# Designing a minibinder for ribosomal protein uL23

The target is large ribosomal subunit protein uL23 from Candidatus Amesbacteria.

Target sequence: MILIRPIISEKSVSEAGKKKYTFQVEVSANKTQVKKAVEKAFDVKVVSVQTIVVPGKTYRTGKKWLISQKSDWKKAIVTVAGDKTIDLFEVGKSEK

Starting binder: SEEEELEILVEIYYWALQQIRRKYPKSRYRRYARYLRRRAKRNPKQARAVEIAIRIIEEEEREQ

This is the structural model for those sequences.
């Protein structure tokens, strides 16, 4: 499974207005795999994919053995052509 | 396969709805869910995925 989840934030919602949609994807996924997965899932035409590997964080609190280890993860920003949209990013908006 | 495509869409809609549910008041979540239902109606696979995802979240709320 290439697509893991949409990343919904103030920035990603703003980018959605420019037809740029942000997803968490498998860290091993390449741009072609992401493009095909998005096109298949949403019936859209993807014209570009940008990927960014985000370093995972490791936390150690003052308490012994409380370690939060997070793997690196990959963010993909997908640009869609044409008049079709991915509607996941229309937060707080009504189509009426 | 069609079943795999449906599962992918359900997962994506679930996590979208969950992010809104955790971050915003229930009124915003309800508006967002209603919006997704409306937009998905044009694509039967998307419409089914949205309904399944909403049902899962609402069942989780009853268990909590």
């Amino acid at each position: 499974m290439i697509l893991i989840r949409p990343i919904i934030s103030e920035k990603s919602v703003s980018e959605a207005g420019k037809k740029k949609y942000t997803f968490q994807v498998e860290v091993s996924a390449n741009k072609t795999q992401v493009k095909k997965a998005v096109e298949k899932a949403f019936d859209v035409k993807v014209v570009s994919v940008q990927t960014i590997v985000v370093p995972g964080k490791t936390y150690r609190t003052g308490k012994k053995w409380l370690i939060s280890q997070k793997s690196d993860w990959k963010k993909a920003i997908v640009t869609v052509a044409g008049d079709k949209t991915i509607d996941l990013f229309e937060v707080g908006k009504s189509e009426k | 396969s069609e079943e795999e495509e449906l599962e992918i869409l359900v997962e994506i809609y679930y996590w979208a709805l969950q992010q809104i549910r955790r971050k915003y008041p229930k009124s915003r979540y309800r508006r967002y869910a209603r919006y997704l239902r409306r937009r998905a109606k044009r694509n039967p696979k998307q419409a089914r995925a949205v309904e399944i995802a909403i049902r899962i979240i609402e069942e989780e709320e009853r268990e909590q």

All structures here are computer models of target and binder, and all binding outcomes are predictions, not measurements.

## Round 1: Trp15 to Glu

The binder's Trp15, in helix 1, rests against the target's Arg5. Suppose Glu were there. Would predicted binding be poorer?

Prediction: No, better. Glu15 still touches Arg5, and its negative charge plausibly suits that positive neighbor, although no salt bridge appears. This variant becomes the parent sequence, the reference for the next substitution.

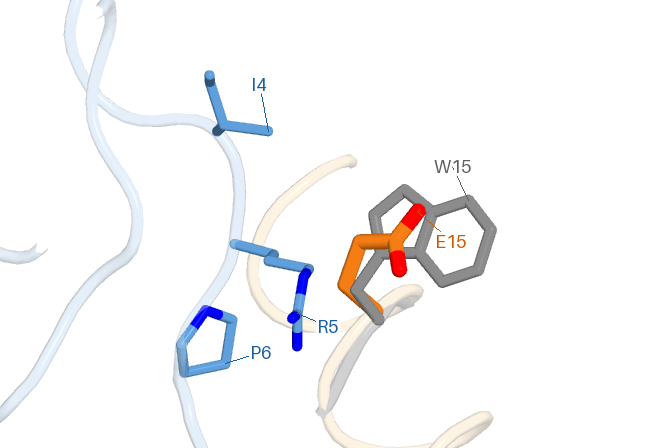
Trp15 to Glu beside target Ile4, Arg5 and Pro6, with the old side chain gray, the new one orange and target residues blue. Only one of the repeated predictions is pictured each time, with dashes for its possible hydrogen bonds; the text follows the consensus of the predictions, so the two can differ.

## Round 2: Glu2 to Asp

Glu2, near the start of helix 1, has no steady target contact. Imagine Asp instead. How would modeled affinity compare?

Prediction: Roughly unchanged. Asp2 keeps the charge and likewise stays clear of the target. The parent sequence stands.

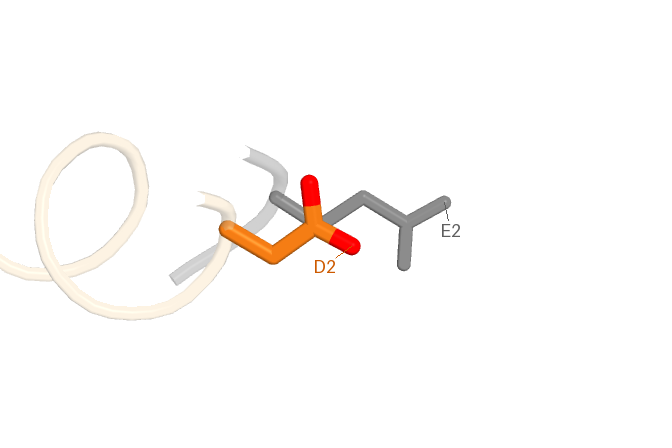
Glu2 to Asp, with no target residue close enough to draw.

## Round 3: Gln19 to Asp

Gln19, in helix 1, hydrogen-bonds to the backbone of target Pro6 and Ile8 and packs against Ile8. With Asp, is the binder expected to bind more or less avidly?

Prediction: Far less avidly. Asp19 gains a salt bridge to target Arg5 but loses both backbone bonds, probably because it is shorter and lacks an amide to donate them. Gln19 stays.

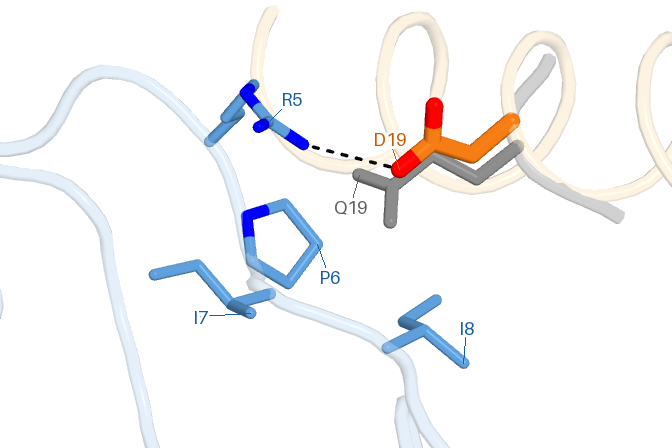
Gln19 to Asp beside target Arg5, Pro6, Ile7 and Ile8.

## Round 4: Glu15 to Pro

Glu15 lies against target Arg5. Suppose Pro replaced it. Would the modeled binding suffer?

Prediction: Yes, greatly. Pro15 still touches Arg5, so contacts alone do not explain the drop. Proline removes the charge and lacks a backbone NH, so it likely disturbs helix 1. Glu15 stays.

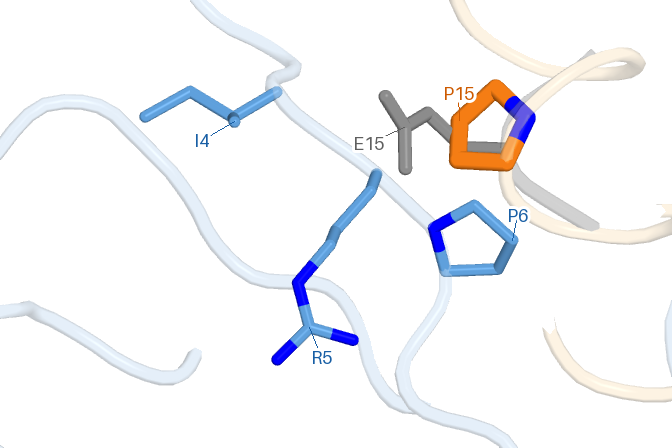
Glu15 to Pro beside target Ile4, Arg5 and Pro6.

## Round 5: Ile12 to Leu

Ile12, midway along helix 1, nestles among target Leu3, Arg5, Pro6 and Leu88. Imagine Leu there. How would predicted affinity compare?

Prediction: Comparable. Leu12 keeps Leu3 and Arg5 and trades the other two for target Phe42. Elsewhere, the binder gains hydrogen bonds and loses some packing. The site seems to accept either hydrophobic shape, and Ile12 stays.

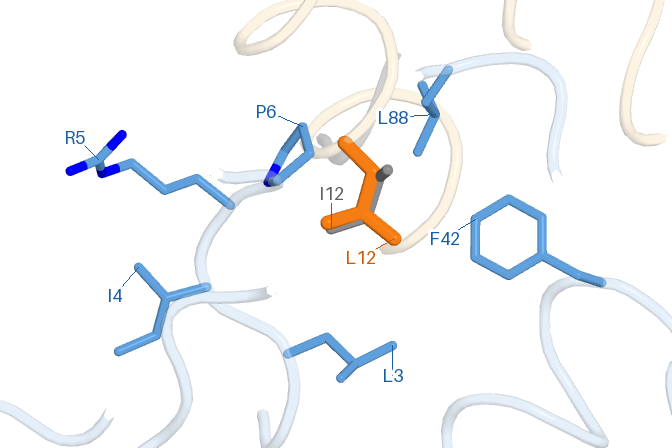
Ile12 to Leu among target Leu3, Ile4, Arg5, Pro6, Phe42 and Leu88.

## Round 6: Gln19 to Leu

Gln19 bonds to the target backbone at Pro6 and Ile8. Does Leu make modeled binding more or less avid?

Prediction: Far less avid, and the binder can no longer be placed reliably. Leucine's side chain cannot form hydrogen bonds, which suggests that Gln19's bonds help anchor the complex. The substitution is dropped.

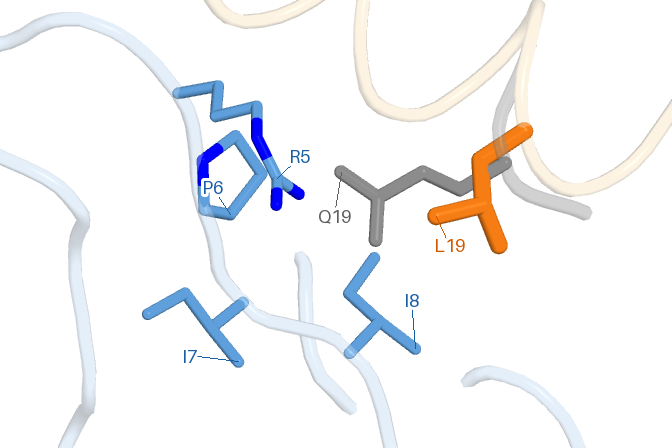
Gln19 to Leu beside target Arg5, Pro6, Ile7 and Ile8.

## Round 7: Glu15 to Tyr, Lys23 to Asn and Tyr24 to Phe

Glu15 contacts target Arg5, Lys23 at the end of helix 1 grazes target Ile8 and Ser9, and Tyr24 in the following loop leans on target Val91. Suppose all three changed. Would predicted binding be poorer?

Prediction: Yes, much poorer. Tyr15 still meets Arg5, but Asn23 and Phe24 make no steady contact, and Gln19 loses its bond to target Pro6. These losses may add up, though no single substitution can be blamed. None is kept.

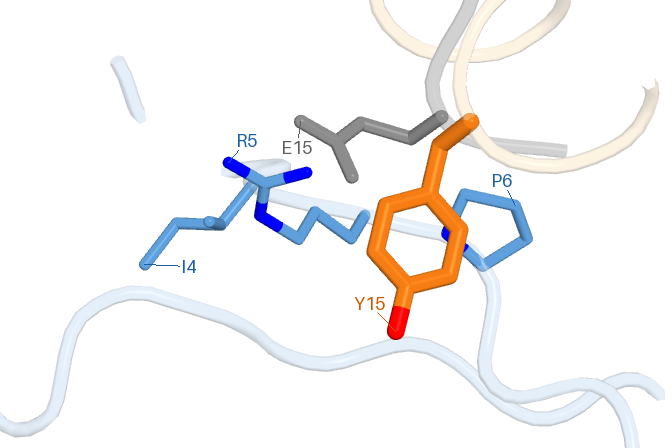
Glu15 to Tyr beside target Ile4, Arg5 and Pro6.

## Round 8: Arg28 to Lys

Arg28, in helix 2, only brushes target Val91. Picture Lys in its place. How would computed affinity compare?

Prediction: About the same. Lys28 keeps the charge and lightly touches target Val91 and Gly92, so little seems to change. Arg28 stays.

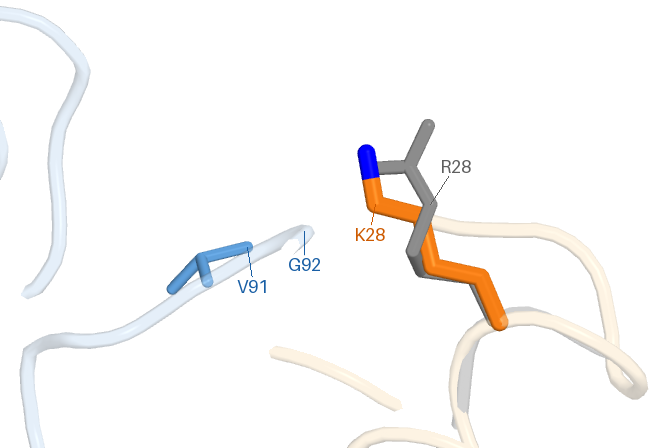
Arg28 to Lys near target Val91 and Gly92.

## Round 9: Ile12 to Asp, Arg28 to Ser and Gln46 to Met

Ile12 packs among target Leu3, Arg5, Pro6 and Leu88. Arg28 skims target Val91, and Gln46, in helix 3, skims target Phe42. After these substitutions, is predicted binding more or less avid?

Prediction: Far less avid, with no dependable bound arrangement. A charged Asp12 in a largely hydrophobic site is the likeliest cause, but it is not tested alone. The parent sequence stands.

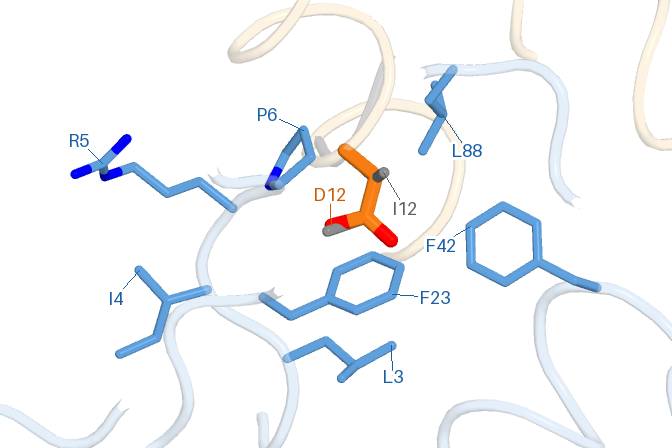
Ile12 to Asp, laid onto the earlier design's pose, among target Leu3, Ile4, Arg5, Pro6, Phe23, Phe42 and Leu88.

## Round 10: Ile20 to Gln

Ile20, late in helix 1, touches target Ile8 and Val91. Suppose it were Gln. Would the model show a poorer binder?

Prediction: Yes, a poorer one. Gln20 hardly reaches Ile8, and the binder's Tyr24 and Tyr32 also lose packing. A polar amide probably cannot hold this hydrophobic cluster together. Ile20 stays.

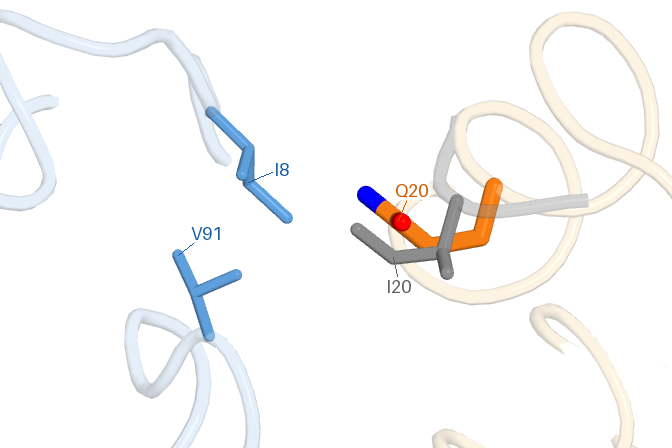
Ile20 to Gln beside target Ile8 and Val91.

## Round 11: Glu4 to Leu, Ile8 to Met and Tyr35 to Met

In helix 1, Glu4 has no steady contact and the binder's Ile8 touches target Met1. In helix 2, Tyr35 lies against target Asp87 and Glu90. Imagine all three substituted. How would predicted affinity compare?

Prediction: Higher. Leu4 brushes Met1, Met8 reaches both Met1 and target Leu3, and Met35 keeps only Glu90. The binder's Arg42 gains a salt bridge to Asp87, and its Gln46 bonds to the backbone of target Ala41. Wider hydrophobic coverage may help, but the credit belongs to the set. All three enter the parent sequence.

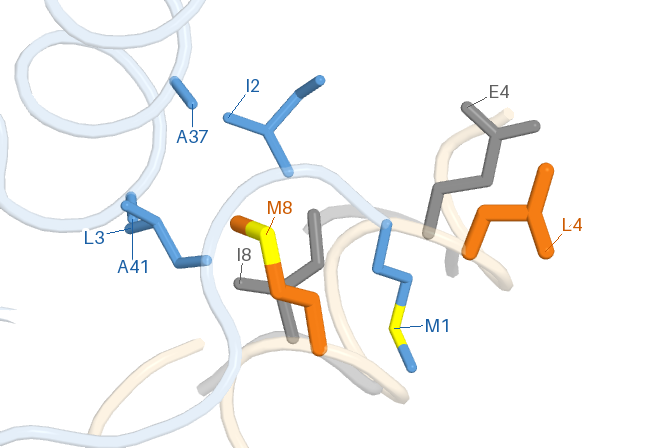
Ile8 to Met and Glu4 to Leu near target Met1, Ile2, Leu3, Ala37 and Ala41.

## Round 12: Arg34 to Phe

Arg34, in helix 2, makes no lasting target contact. With Phe, does the modeled binder hold on more or less avidly?

Prediction: Apparently neither. Phe34 also finds no steady partner, so its ring presumably adds little. Arg34 stays.

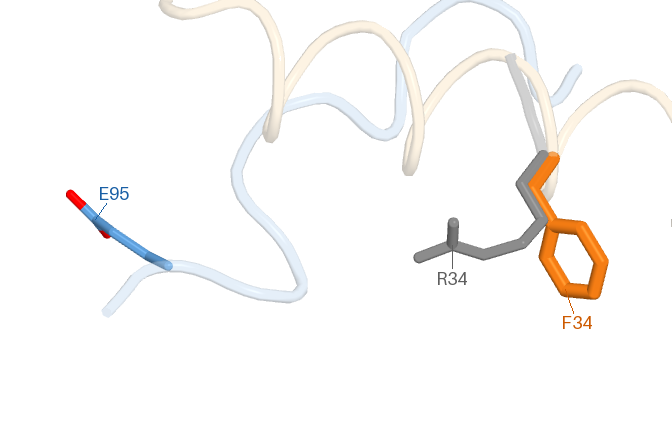
Arg34 to Phe near target Glu95.

## Round 13: Arg39 to Lys

Arg39, in helix 2, forms salt bridges with target Asp87 and Glu90. Suppose Lys were present. Would predicted binding weaken?

Prediction: No, it is about as good as before. Lys39 touches Asp87 but bridges only to Glu90, and the links just gained by binder Arg42 and Gln46 disappear. A positive charge may be enough here. Arg39 stays.

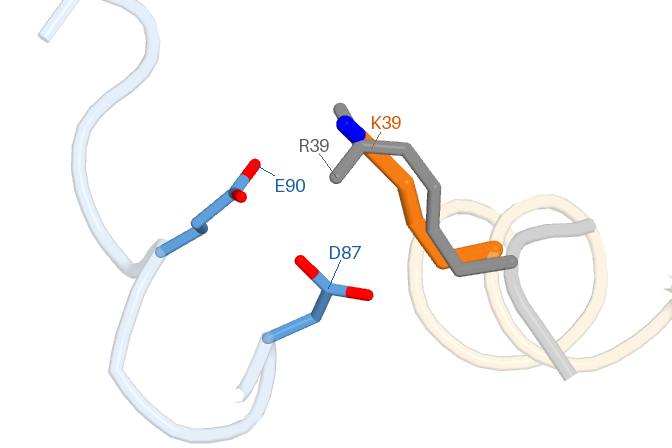
Arg39 to Lys beside target Asp87 and Glu90.

## Round 14: Arg28 to Glu

Arg28 grazes target Val91 and Gly92. Imagine its charge reversed with Glu. How would modeled affinity compare?

Prediction: Roughly unchanged. Glu28 hydrogen-bonds to the Gly92 backbone, and binder Lys23 to the backbone of target Ile8. Such peripheral bonds may gain little over bonds to water. Arg28 stays.

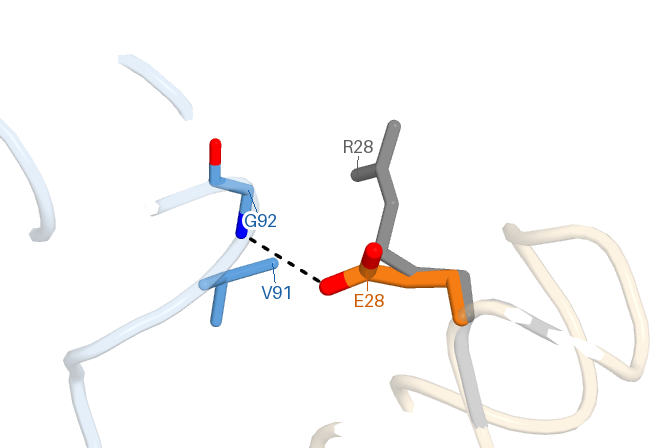
Arg28 to Glu near target Val91 and Gly92.

## Round 15: Arg31 to Asp

Arg31, in helix 2, lightly touches target Lys93 and Glu95. With Asp, is expected binding more or less avid?

Prediction: Neither, it seems. Asp31 has no steady contact, while binder Arg38 now meets Glu95. This edge appears tolerant, and Arg31 stays.

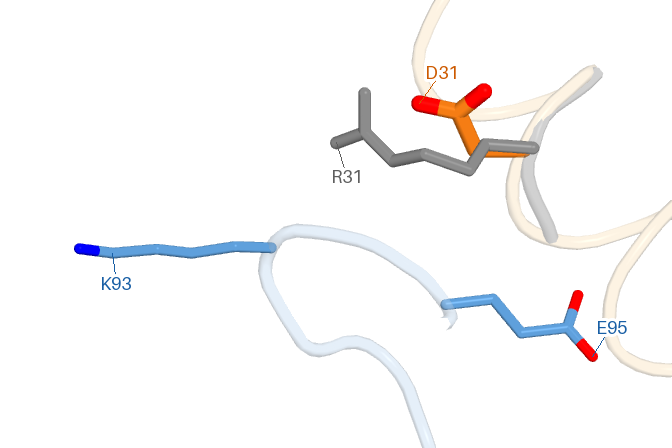
Arg31 to Asp near target Lys93 and Glu95.

## Round 16: Glu5 to Leu

Glu5, early in helix 1, packs against target Lys40 and forms a salt bridge with it. Suppose Leu took over. Would predicted binding be poorer?

Prediction: No, better. Leu5 gives up the bridge but packs against both Lys40 and target Ala41. Covering lysine's carbon chain and alanine's methyl group probably outweighs an exposed charge pair. Binder Arg42 also loses its bridge to target Asp87. Leu5 joins the parent sequence.

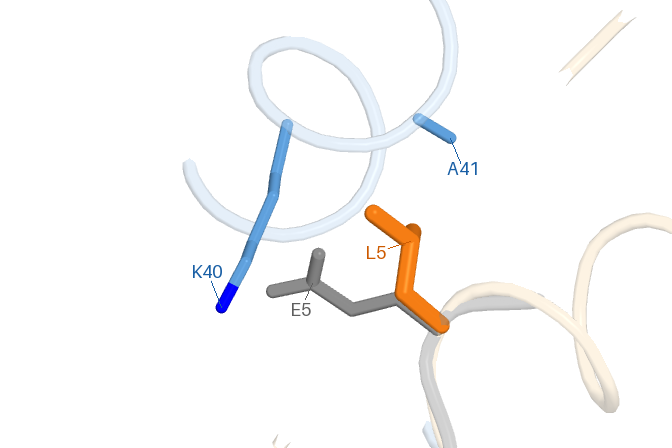
Glu5 to Leu beside target Lys40 and Ala41.

## Round 17: Gln19 to Phe

Gln19 still packs on target Ile8 and bonds to the backbone there and at Pro6. Imagine Phe instead. How would computed affinity compare?

Prediction: Lower. Phe19 keeps the packing but neither hydrogen bond. As with Asp and Leu, the missing amide is the likely reason. Gln19 stays.

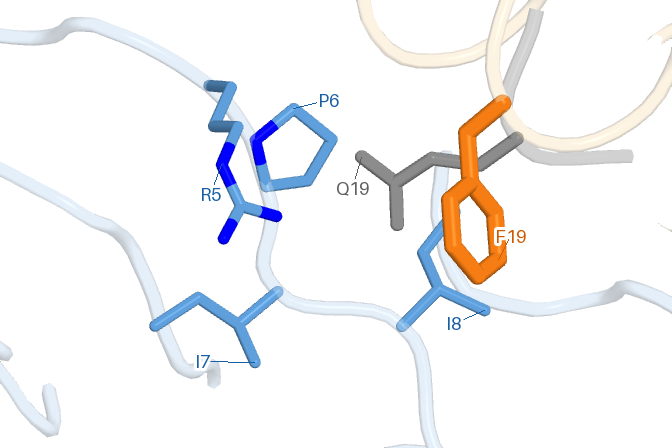
Gln19 to Phe beside target Arg5, Pro6, Ile7 and Ile8.

## Round 18: Arg39 to Lys

In the parent sequence, now carrying Leu5, Arg39 bridges to target Asp87 and Glu90. Does Lys make predicted binding more or less avid?

Prediction: Apparently neither. Lys39 again touches Asp87 and bridges to Glu90, suggesting that either positive side chain serves. Arg39 stays.

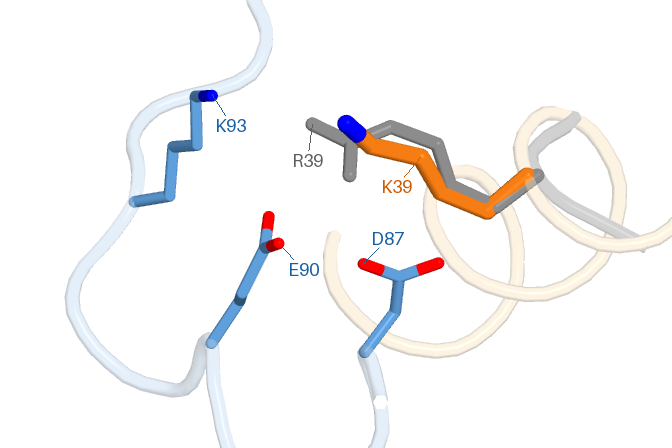
Arg39 to Lys near target Asp87, Glu90 and Lys93.

## Round 19: Glu2 to Asp

Glu2 remains without a steady target partner. Suppose Asp replaced it in the current parent sequence. Would modeled binding be poorer?

Prediction: No, about the same. Asp2 also stays off the target, which probably explains the indifference. Glu2 stays.

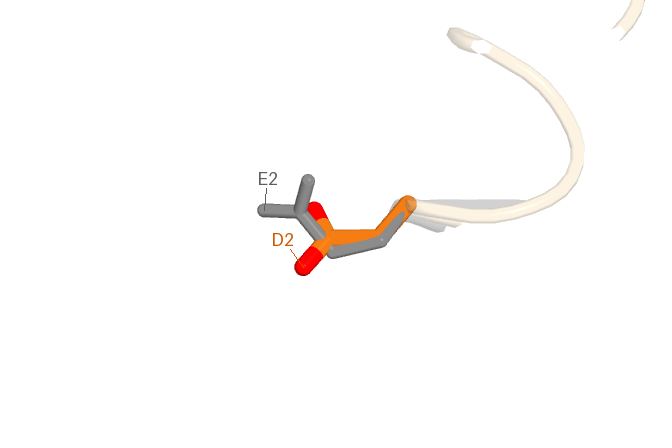
Glu2 to Asp, with no target residue near enough to show.

## The final design

The best design comes from round 16 and carries Leu4, Leu5, Met8, Glu15 and Met35. It is predicted to bind far better than the starting binder, with a confidently modeled interface.

Final binder: SEELLLEMLVEIYYEALQQIRRKYPKSRYRRYARMLRRRAKRNPKQARAVEIAIRIIEEEEREQ

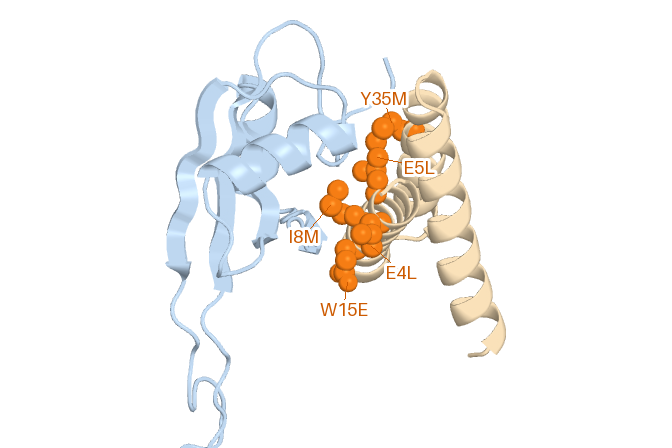
The final complex, with the target pale blue, the binder pale orange and side chains that differ from the start as orange spheres.

## What this target wants from a binder

The predictions favor a hydrophobic face along helix 1. Binder Leu5 and Leu9 meet target Ala41, with Leu5 also covering Lys40, while Met8 covers target Met1 and Leu3. Position 12 takes Ile or Leu against target Leu3 and Arg5, and Ile20 spans target Ile8 and Val91.

Among polar residues, the models prefer Gln19, whose amide bonds to the target backbone at Pro6 and Ile8, and Glu15 beside target Arg5. Position 39 accepts Arg or Lys facing target Asp87 and Glu90. The binder's Tyr13, Tyr24, Tyr32 and Leu36 surround target Leu88 and Val91, though none is tested alone. Binder positions 2, 28, 31 and 34 tolerate the single substitutions tried.

The predictions argue against replacing Gln19, putting proline at 15, making position 20 polar and, less certainly, placing a charge at 12. They also caution against equating salt bridges with progress: Asp19 gains one and is predicted to bind far worse, while Leu5 loses one and is predicted to bind better.